The target is human spectrin beta chain, non-erythrocytic 5 (SPTBN5). The site is a patch of strands, with both hydrophobic and polar side chains, flanked by a serine-rich loop and a helix.

Target sequence: TPTMEGSLEFKQHLLPGGRQPSSSSWDSCRGNLQGSSLSLFLDERMAAEKVASIALLDLTGARCERLRGRHGRKHTFSLRLTSGAEILFAAPSEEQAESWWRALGSTAA

Starting binder, a nanobody: DVQLVESGGGLVQPGGSLRLSCAASGRTFSSYAVGWFRQAPGKEREFIGAISWRGGMTYYAVSEKGRFTISRDNSKNTLYLQMNSLRPEDTAVYYCAAKSGFTFELPTEYDYWGQGTLVTVSS

Co-folded model of the target and the binder:
Amino acid sequence: TPTMEGSLEFKQHLLPGGRQPSSSSWDSCRGNLQGSSLSLFLDERMAAEKVASIALLDLTGARCERLRGRHGRKHTFSLRLTSGAEILFAAPSEEQAESWWRALGSTAA
Amino acid sequence: DVQLVESGGGLVQPGGSLRLSCAASGRTFSSYAVGWFRQAPGKEREFIGAISWRGGMTYYAVSEKGRFTISRDNSKNTLYLQMNSLRPEDTAVYYCAAKSGFTFELPTEYDYWGQGTLVTVSS
Repeated sequence: TPTMEGSLEFKQHLLPGGRQPSSSSWDSCRGNLQGSSLSLFLDERMAAEKVASIALLDLTGARCERLRGRHGRKHTFSLRLTSGAEILFAAPSEEQAESWWRALGSTAA
Repeated sequence: DVQLVESGGGLVQPGGSLRLSCAASGRTFSSYAVGWFRQAPGKEREFIGAISWRGGMTYYAVSEKGRFTISRDNSKNTLYLQMNSLRPEDTAVYYCAAKSGFTFELPTEYDYWGQGTLVTVSS
């Protein structure tokens, strides 16, 4: 699986166990995909220092779906983990959303 | 690493309000999810709520039902807990805690803890 990285926005839709947060809004991150793991960092400096705000997201068994623009964002896709957590992502462009979706889909199965 | 120090605890009457602060020192406070816990005498440590690194996600224990509000000010490296409508059963030592990544309600998932601040609710 090729390494992929770039800027994303994300929103925690469901917590592990499928539980809903009390509130959730879009936030920025830098994503880094290596193997079956997706790491999210708050910014480029945290990515360079390998300090992750969202620890290891194991993509084994995860489901990745393209979404039509919802929740005030275009170019969106979702990632549903086996833990029951679901995270929404928005890329800066449709081309980047497609690239992320393809990379994540080939990793998840 | 981050070091945490709670303050603002004290004696307050039932029905009153109190705001606790948690001052953070060390690198990268803004990269941690942070939460509040409390421990009453003779009881297990109890989750109150948590807030993500820039406040984009919050999660409160069901039992708090709008009486408590968590916020953070990353420019001041400070976490806050606003407590309203206090009751005697809120008497406890209150702790702030931090972890990398997502917020969760289990104490074992938090890497950094303050020493605690005592809140006593009594007439």

Every structure and every effect on binding described here is computed, not measured. Residues are numbered sequentially along each chain, not by an antibody scheme. Each step mutates the incumbent, the best design so far.

Step 1. Does the M57S+F104W variant retain, exceed or fall short of the starting design's binding?

Result: It is predicted to exceed it, and becomes the incumbent. In CDR2, Met57 lies against target Gln12, Leu15 and Pro21, whereas Ser57 hydrogen-bonds to target Ser24 and the Ser25 backbone. In CDR3, Phe104 rests on target Pro16, whereas Trp104 meets target Gln12 and hydrogen-bonds to it. Both add polar groups that plausibly suit these partners, so neither gets sole credit.

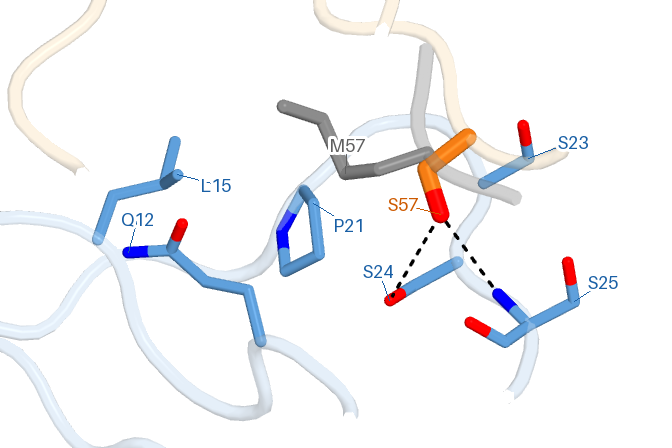
M57S beside target Gln12, Pro21, Ser24 and Ser25, with the old side chain gray, the new one orange and target residues blue. The close-ups each come from a single predicted structure, whose polar contacts are dashed; only those that persist from model to model count as bonds in the text.

Step 2. Does T28I+W104F compromise binding?

Result: Yes, predicted binding is badly compromised, and the incumbent stays. Thr28 had touched target Ala52, and Trp104 had bonded to target Gln12. Phenylalanine lacks the ring NH for such a bond, which may matter, but the variant cannot be placed reliably on the target.

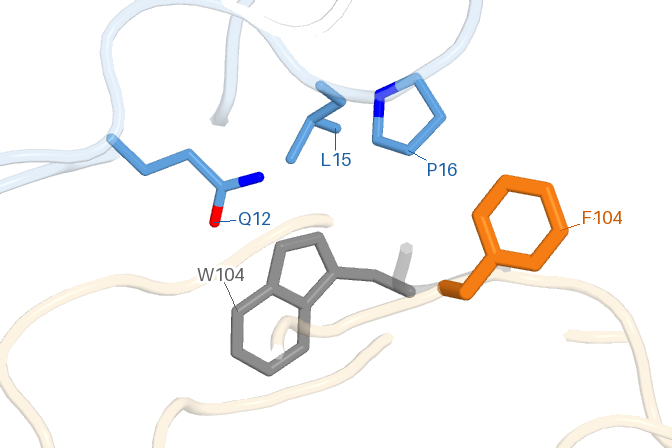
W104F near target Gln12, Leu15 and Pro16.

Step 3. What happens to binding when the binder carries S52A+W104F?

Result: Predicted binding deteriorates, and the pair is dropped. Binder Ser52 has no lasting target contact to lose, and the variant's position is uncertain. Two setbacks now share W104F, casting suspicion on it without isolating it.

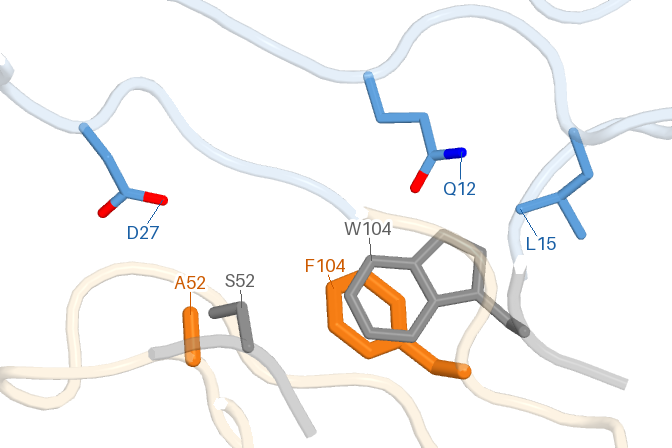
W104F and S52A with target Gln12, Leu15 and Asp27.

Step 4. What's the verdict on V34M+G55S?

Result: Unfavorable, with weaker computed binding, so neither is kept. Neither original residue steadily touches the target, and no dependable model of the complex emerges, leaving the loss unexplained by contacts.

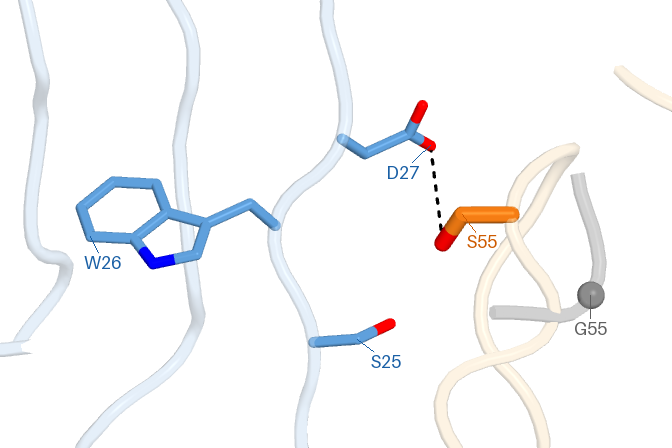
G55S near target Ser25, Trp26 and Asp27.

Step 5. How is binding affected by V34M+S100T?

Result: Positively, by prediction, and both are carried forward. Met34 makes no steady target contact. Thr100 sits against target Ile54 as serine did, and its extra methyl may suit that hydrophobic neighbor. Binder Thr28 also gains contact with target Met46. Since Met34 is acceptable here, G55S becomes the likelier culprit in step 4, perhaps because CDR2 needs glycine's flexibility.

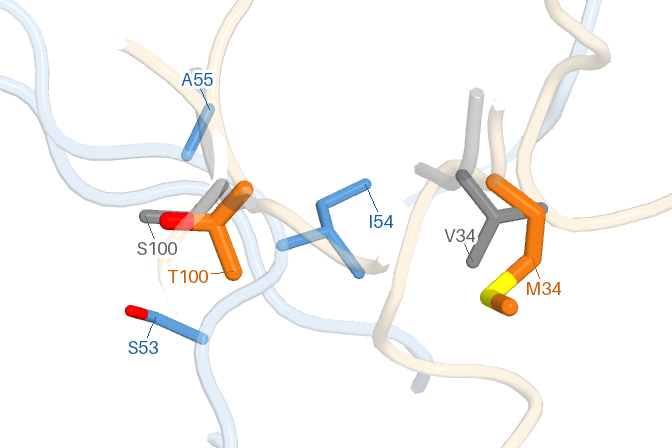
S100T and V34M with target Ser53, Ile54 and Ala55.

Step 6. Would you expect A50G+G101D to loosen the binder's hold?

Result: Yes, the modelled hold loosens, and the incumbent stands. Gly101 makes a backbone-to-backbone hydrogen bond with target Ile54, while Asp101 only grazes that residue. A charged side chain may prevent the close approach. Binder position 50 has no steady contact either way, and Thr28 leaves target Met46.

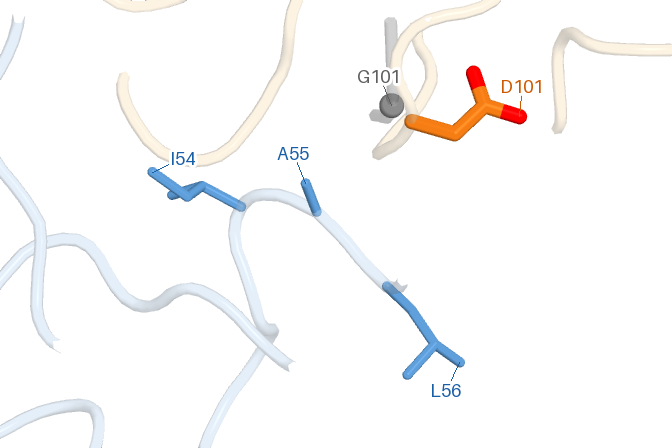
G101D beside target Ile54, Ala55 and Leu56.

Step 7. Does S31T+T100S retain, exceed or fall short of the incumbent's binding?

Result: It falls short in prediction and is discarded. Thr31 settles against target Met46, Ala52 and Ile54, where serine only skimmed the surface. But Ser100 hardly reaches target Ile54, and binder Ser57 loses its bond to target Ser25. This fits a useful role for the Thr100 methyl, although S31T could also be responsible.

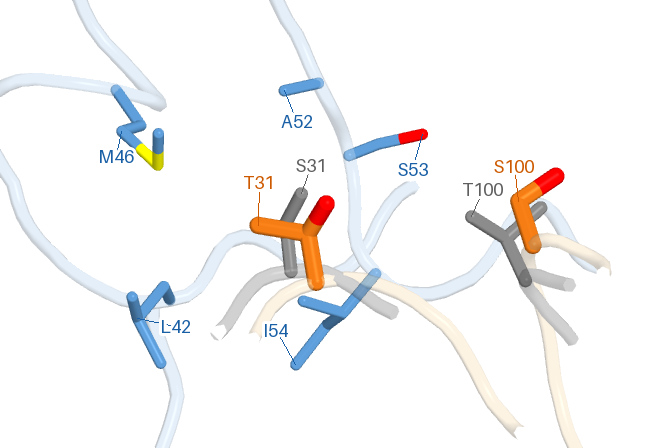
S31T and T100S with target Met46, Ala52 and Ile54.

Step 8. Does F102S compromise binding?

Result: Yes, severely, according to the prediction, so Phe102 stays. Its ring nestles among target Phe10, Gln12, Leu40, Ala55, Leu57 and Ile87. Small, polar serine presumably leaves this mostly hydrophobic pocket unfilled, and the variant finds no convincing placement.

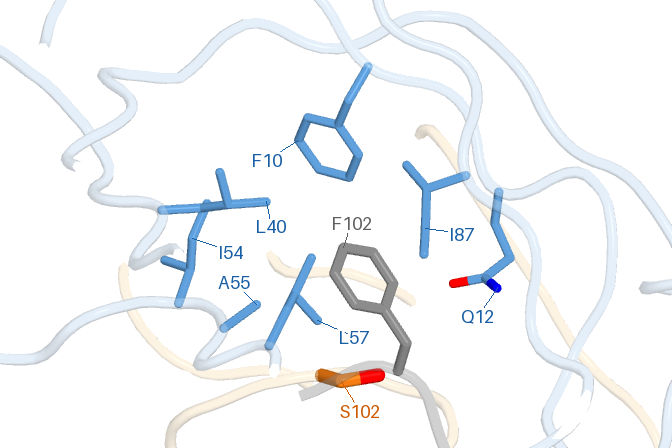
F102S among target Phe10, Leu40, Leu57 and Ile87.

Step 9. What happens to binding with A50G+S52T?

Result: Binding is predicted to improve, giving a new incumbent. Neither position holds a target contact before or after, though binder Thr103 now leans on target Pro16. An indirect effect on loop shape is possible, but the contacts do not establish it. The acceptance of Gly50 points toward G101D as the problem in step 6.

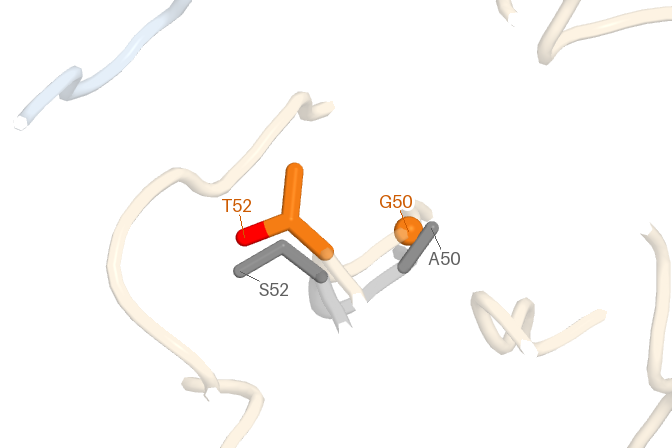
A50G and S52T, with no target residue close enough to be drawn.

Step 10. What's the verdict on W104H?

Result: Strongly unfavorable, with much weaker predicted binding, so Trp104 remains. His104 rests on target Pro16 instead of bonding to target Gln12. Binder Phe102 also loses its backbone bond to that glutamine, Thr100 leaves target Ile54, and Thr58 loses a backbone bond to target Ser23. Histidine has a ring NH too, so tryptophan's size and reach seem to matter.

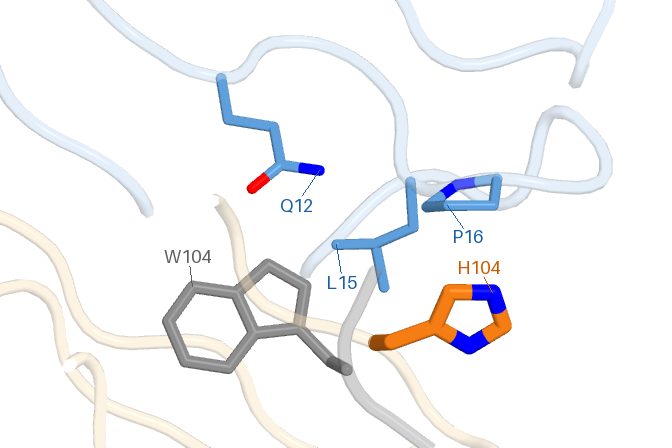
W104H near target Gln12, Leu15 and Pro16.

Step 11. How is binding affected by S57T?

Result: Hardly at all in the model, and the incumbent stays. Ser57 touches target Ser24 and bonds to the Ser25 backbone, while Thr57 spreads across target Pro21, Ser23 and Ser24, bonding to the last. Binder Tyr59 shifts from target Pro21 to Arg19. The exchanges appear to cancel.

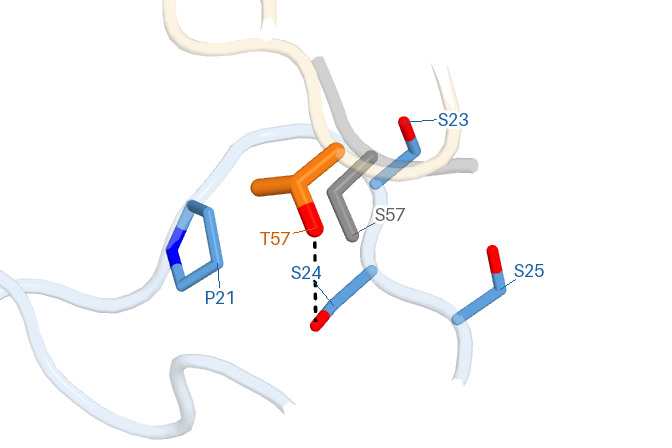
S57T beside target Pro21, Ser23, Ser24 and Ser25.

Step 12. Would you expect S57T+E64V+E109D to loosen the hold?

Result: No, the predicted hold is about the same, and nothing is adopted. Thr57 keeps serine's bond to the target Ser25 backbone and adds contact with target Ser23. Binder positions 64 and 109 have no steady contacts before or after, which fits the lack of effect.

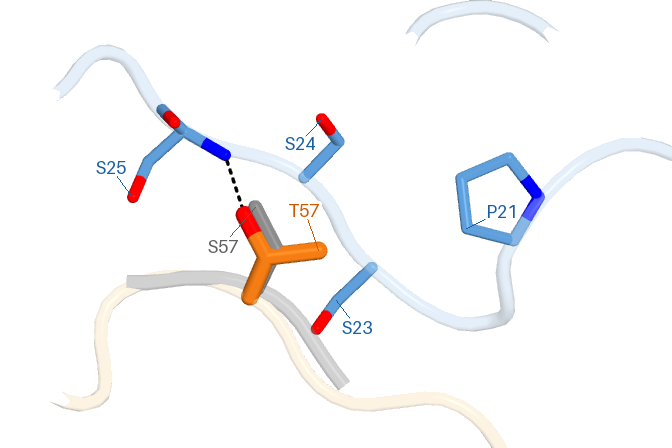
S57T with target Pro21 and Ser23 to Ser25.

Step 13. Does S30R+E64V+T103S retain, exceed or fall short of the incumbent's binding?

Result: It is predicted to retain it, without replacing the incumbent. Ser30 merely brushes target Leu42, whereas Arg30 lies against it and forms a salt bridge with target Asp43. Ser103 eases away from target Pro16, and Val64 stays out of contact. The new salt bridge brings no evident net gain, perhaps because water competes for the charges.

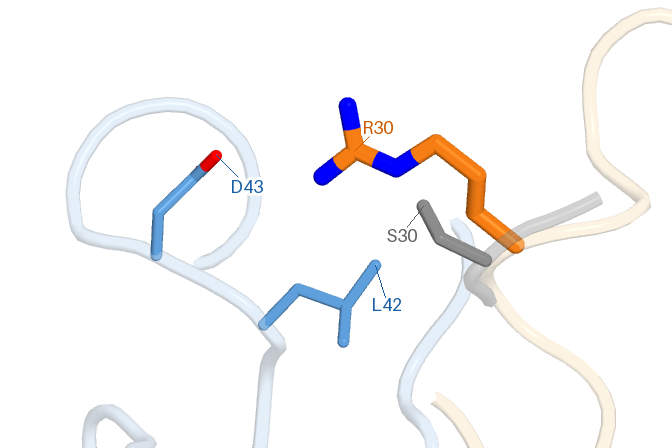
S30R near target Leu42 and Asp43.

Step 14. Does T103S alone compromise binding?

Result: No, it slightly strengthens predicted binding and is kept. Thr103 presses on target Pro16, which serine scarcely reaches. That packing seems dispensable, but the contacts do not explain the small gain.

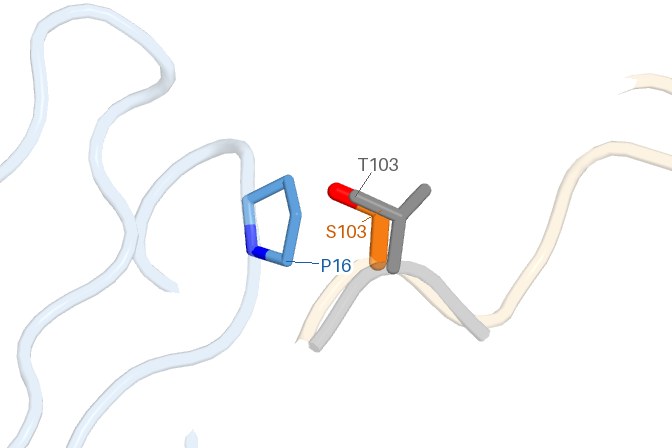
T103S beside target Pro16.

Step 15. What happens to binding when the binder carries F102Q?

Result: Computed binding deteriorates sharply, and the mutation is rejected. Phe102 occupies its pocket and bonds through its backbone to target Gln12, while the variant has no trustworthy bound arrangement. Glutamine is larger than serine yet also fails, suggesting that the pocket needs nonpolar or aromatic bulk.

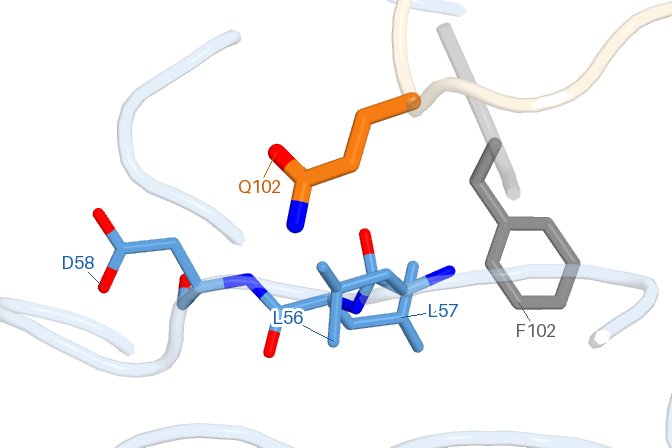
F102Q with target Leu56, Leu57 and Asp58, the old binder laid onto the new pose.

Step 16. What's the verdict on S57T, now alongside binder Ser103?

Result: Neutral, with predicted binding essentially unchanged, so Ser57 stays. Threonine gives up the bond to the target Ser25 backbone for packing against target Pro21, Ser23 and Ser24. Binder Gly56 gains a backbone bond with target Ser25, which may compensate.

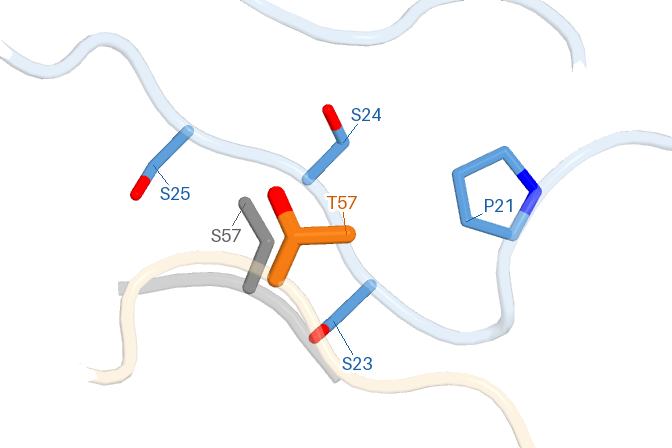
S57T near target Pro21, Ser23, Ser24 and Ser25.

Step 17. How is binding affected by T28I+S30R+S103N?

Result: Very little, by prediction, and the incumbent remains. Arg30 and Asn103 make fuller contact than the serines did with target Leu42 and Pro16, respectively. Ile28 has less contact than threonine with target Met46, and binder Arg54 loses its bond to the target Leu42 backbone. Gains and losses may balance.

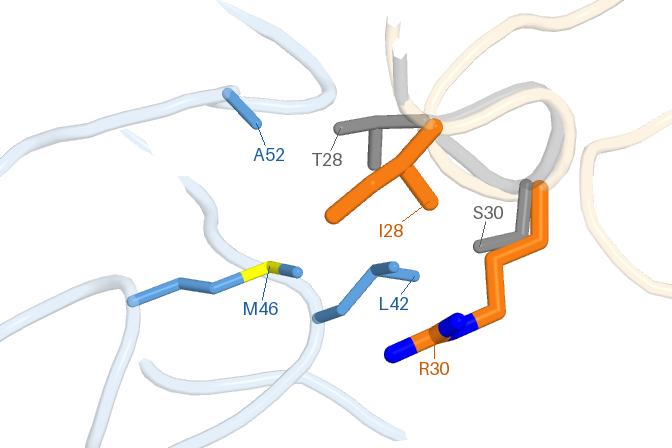
S30R and T28I with target Leu42, Met46 and Ala52.

Step 18. Would you expect S57T+S103N to loosen the hold?

Result: Yes, the modelled hold loosens greatly, and both are dropped. Ser57 had bonded to target Ser25 and Ser103 had skimmed target Pro16, but the new complex is too uncertain to explain the loss. Each mutation has appeared in a neutral variant, so tolerance in one setting need not transfer to another.

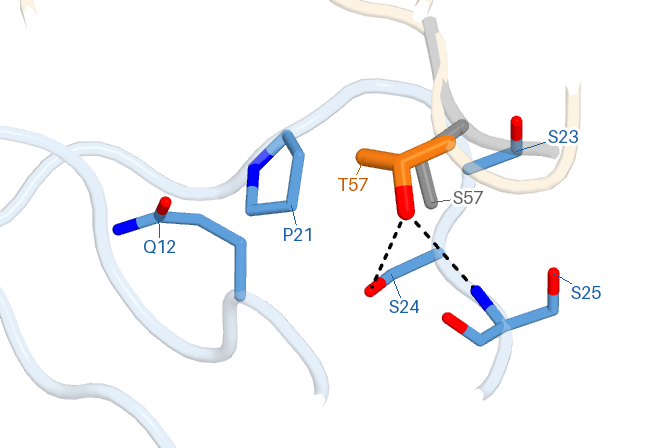
S57T with target Gln12, Pro21 and Ser23 to Ser25.

Step 19. Does M34V+S57T+E64V retain, exceed or fall short of the incumbent's binding?

Result: It is predicted to fall short and is set aside. Thr57 bonds to target Ser24 in place of Ser25, binder Tyr59 leaves target Pro21, and binder Tyr60 loses its backbone bond to target Arg19. Binder positions 34 and 64 still make no steady contact. Losing Met34 may matter indirectly, but this step does not isolate it.

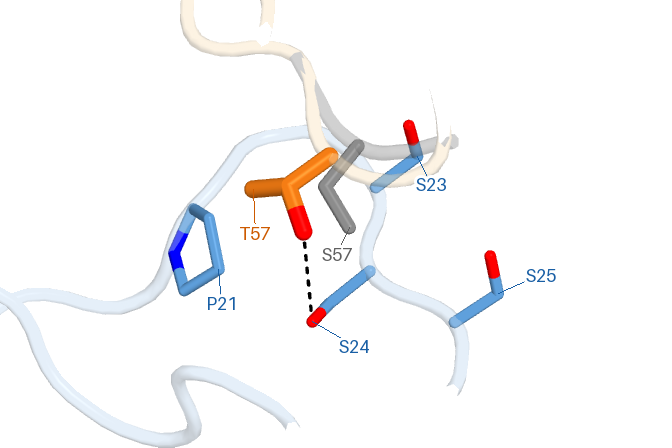
S57T beside target Pro21, Ser24 and Ser25.

The best design is the incumbent from step 14, carrying V34M+A50G+S52T+M57S+S100T+T103S+F104W. Its predicted binding is far better than the starting design's, and its interface is modelled with moderate confidence.

Final sequence: DVQLVESGGGLVQPGGSLRLSCAASGRTFSSYAMGWFRQAPGKEREFIGGITWRGGSTYYAVSEKGRFTISRDNSKNTLYLQMNSLRPEDTAVYYCAAKTGFSWELPTEYDYWGQGTLVTVSS

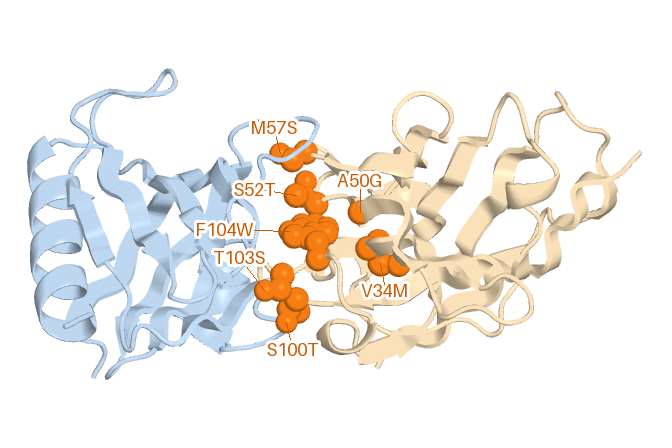
The whole final complex, with the target pale blue, the binder pale orange and side chains that differ from the start as orange spheres.

The predictions most clearly favor two aromatic residues in the binder's CDR3: Phe102 in the hydrophobic pocket around target Phe10, Leu40, Leu57 and Ile87, and Trp104 bonding to target Gln12. Beside them, they favor Thr100 and Gly101 against target Ile54, on evidence from paired mutations, and slightly prefer serine to threonine at 103.

In CDR2, a small hydroxyl side chain at 57 suits the target's serine loop, with Thr58 pairing backbone to backbone alongside it. Binder Trp53 packs against target Phe10 and Ile54, while binder Arg54 and Glu105 form salt bridges with target Asp27 and Arg19, respectively, although alternatives to these are untested. Binder Met34, Gly50 and Thr52 belong to favorable combinations despite having no steady target contact.

The predictions argue against polar replacements at binder position 102, smaller rings at 104, Thr57 combined with Asn103 and, less certainly, replacing Gly55 or Gly101. Extra contacts from CDR1 positions 30 and 31 bring no predicted gain in the combinations tried.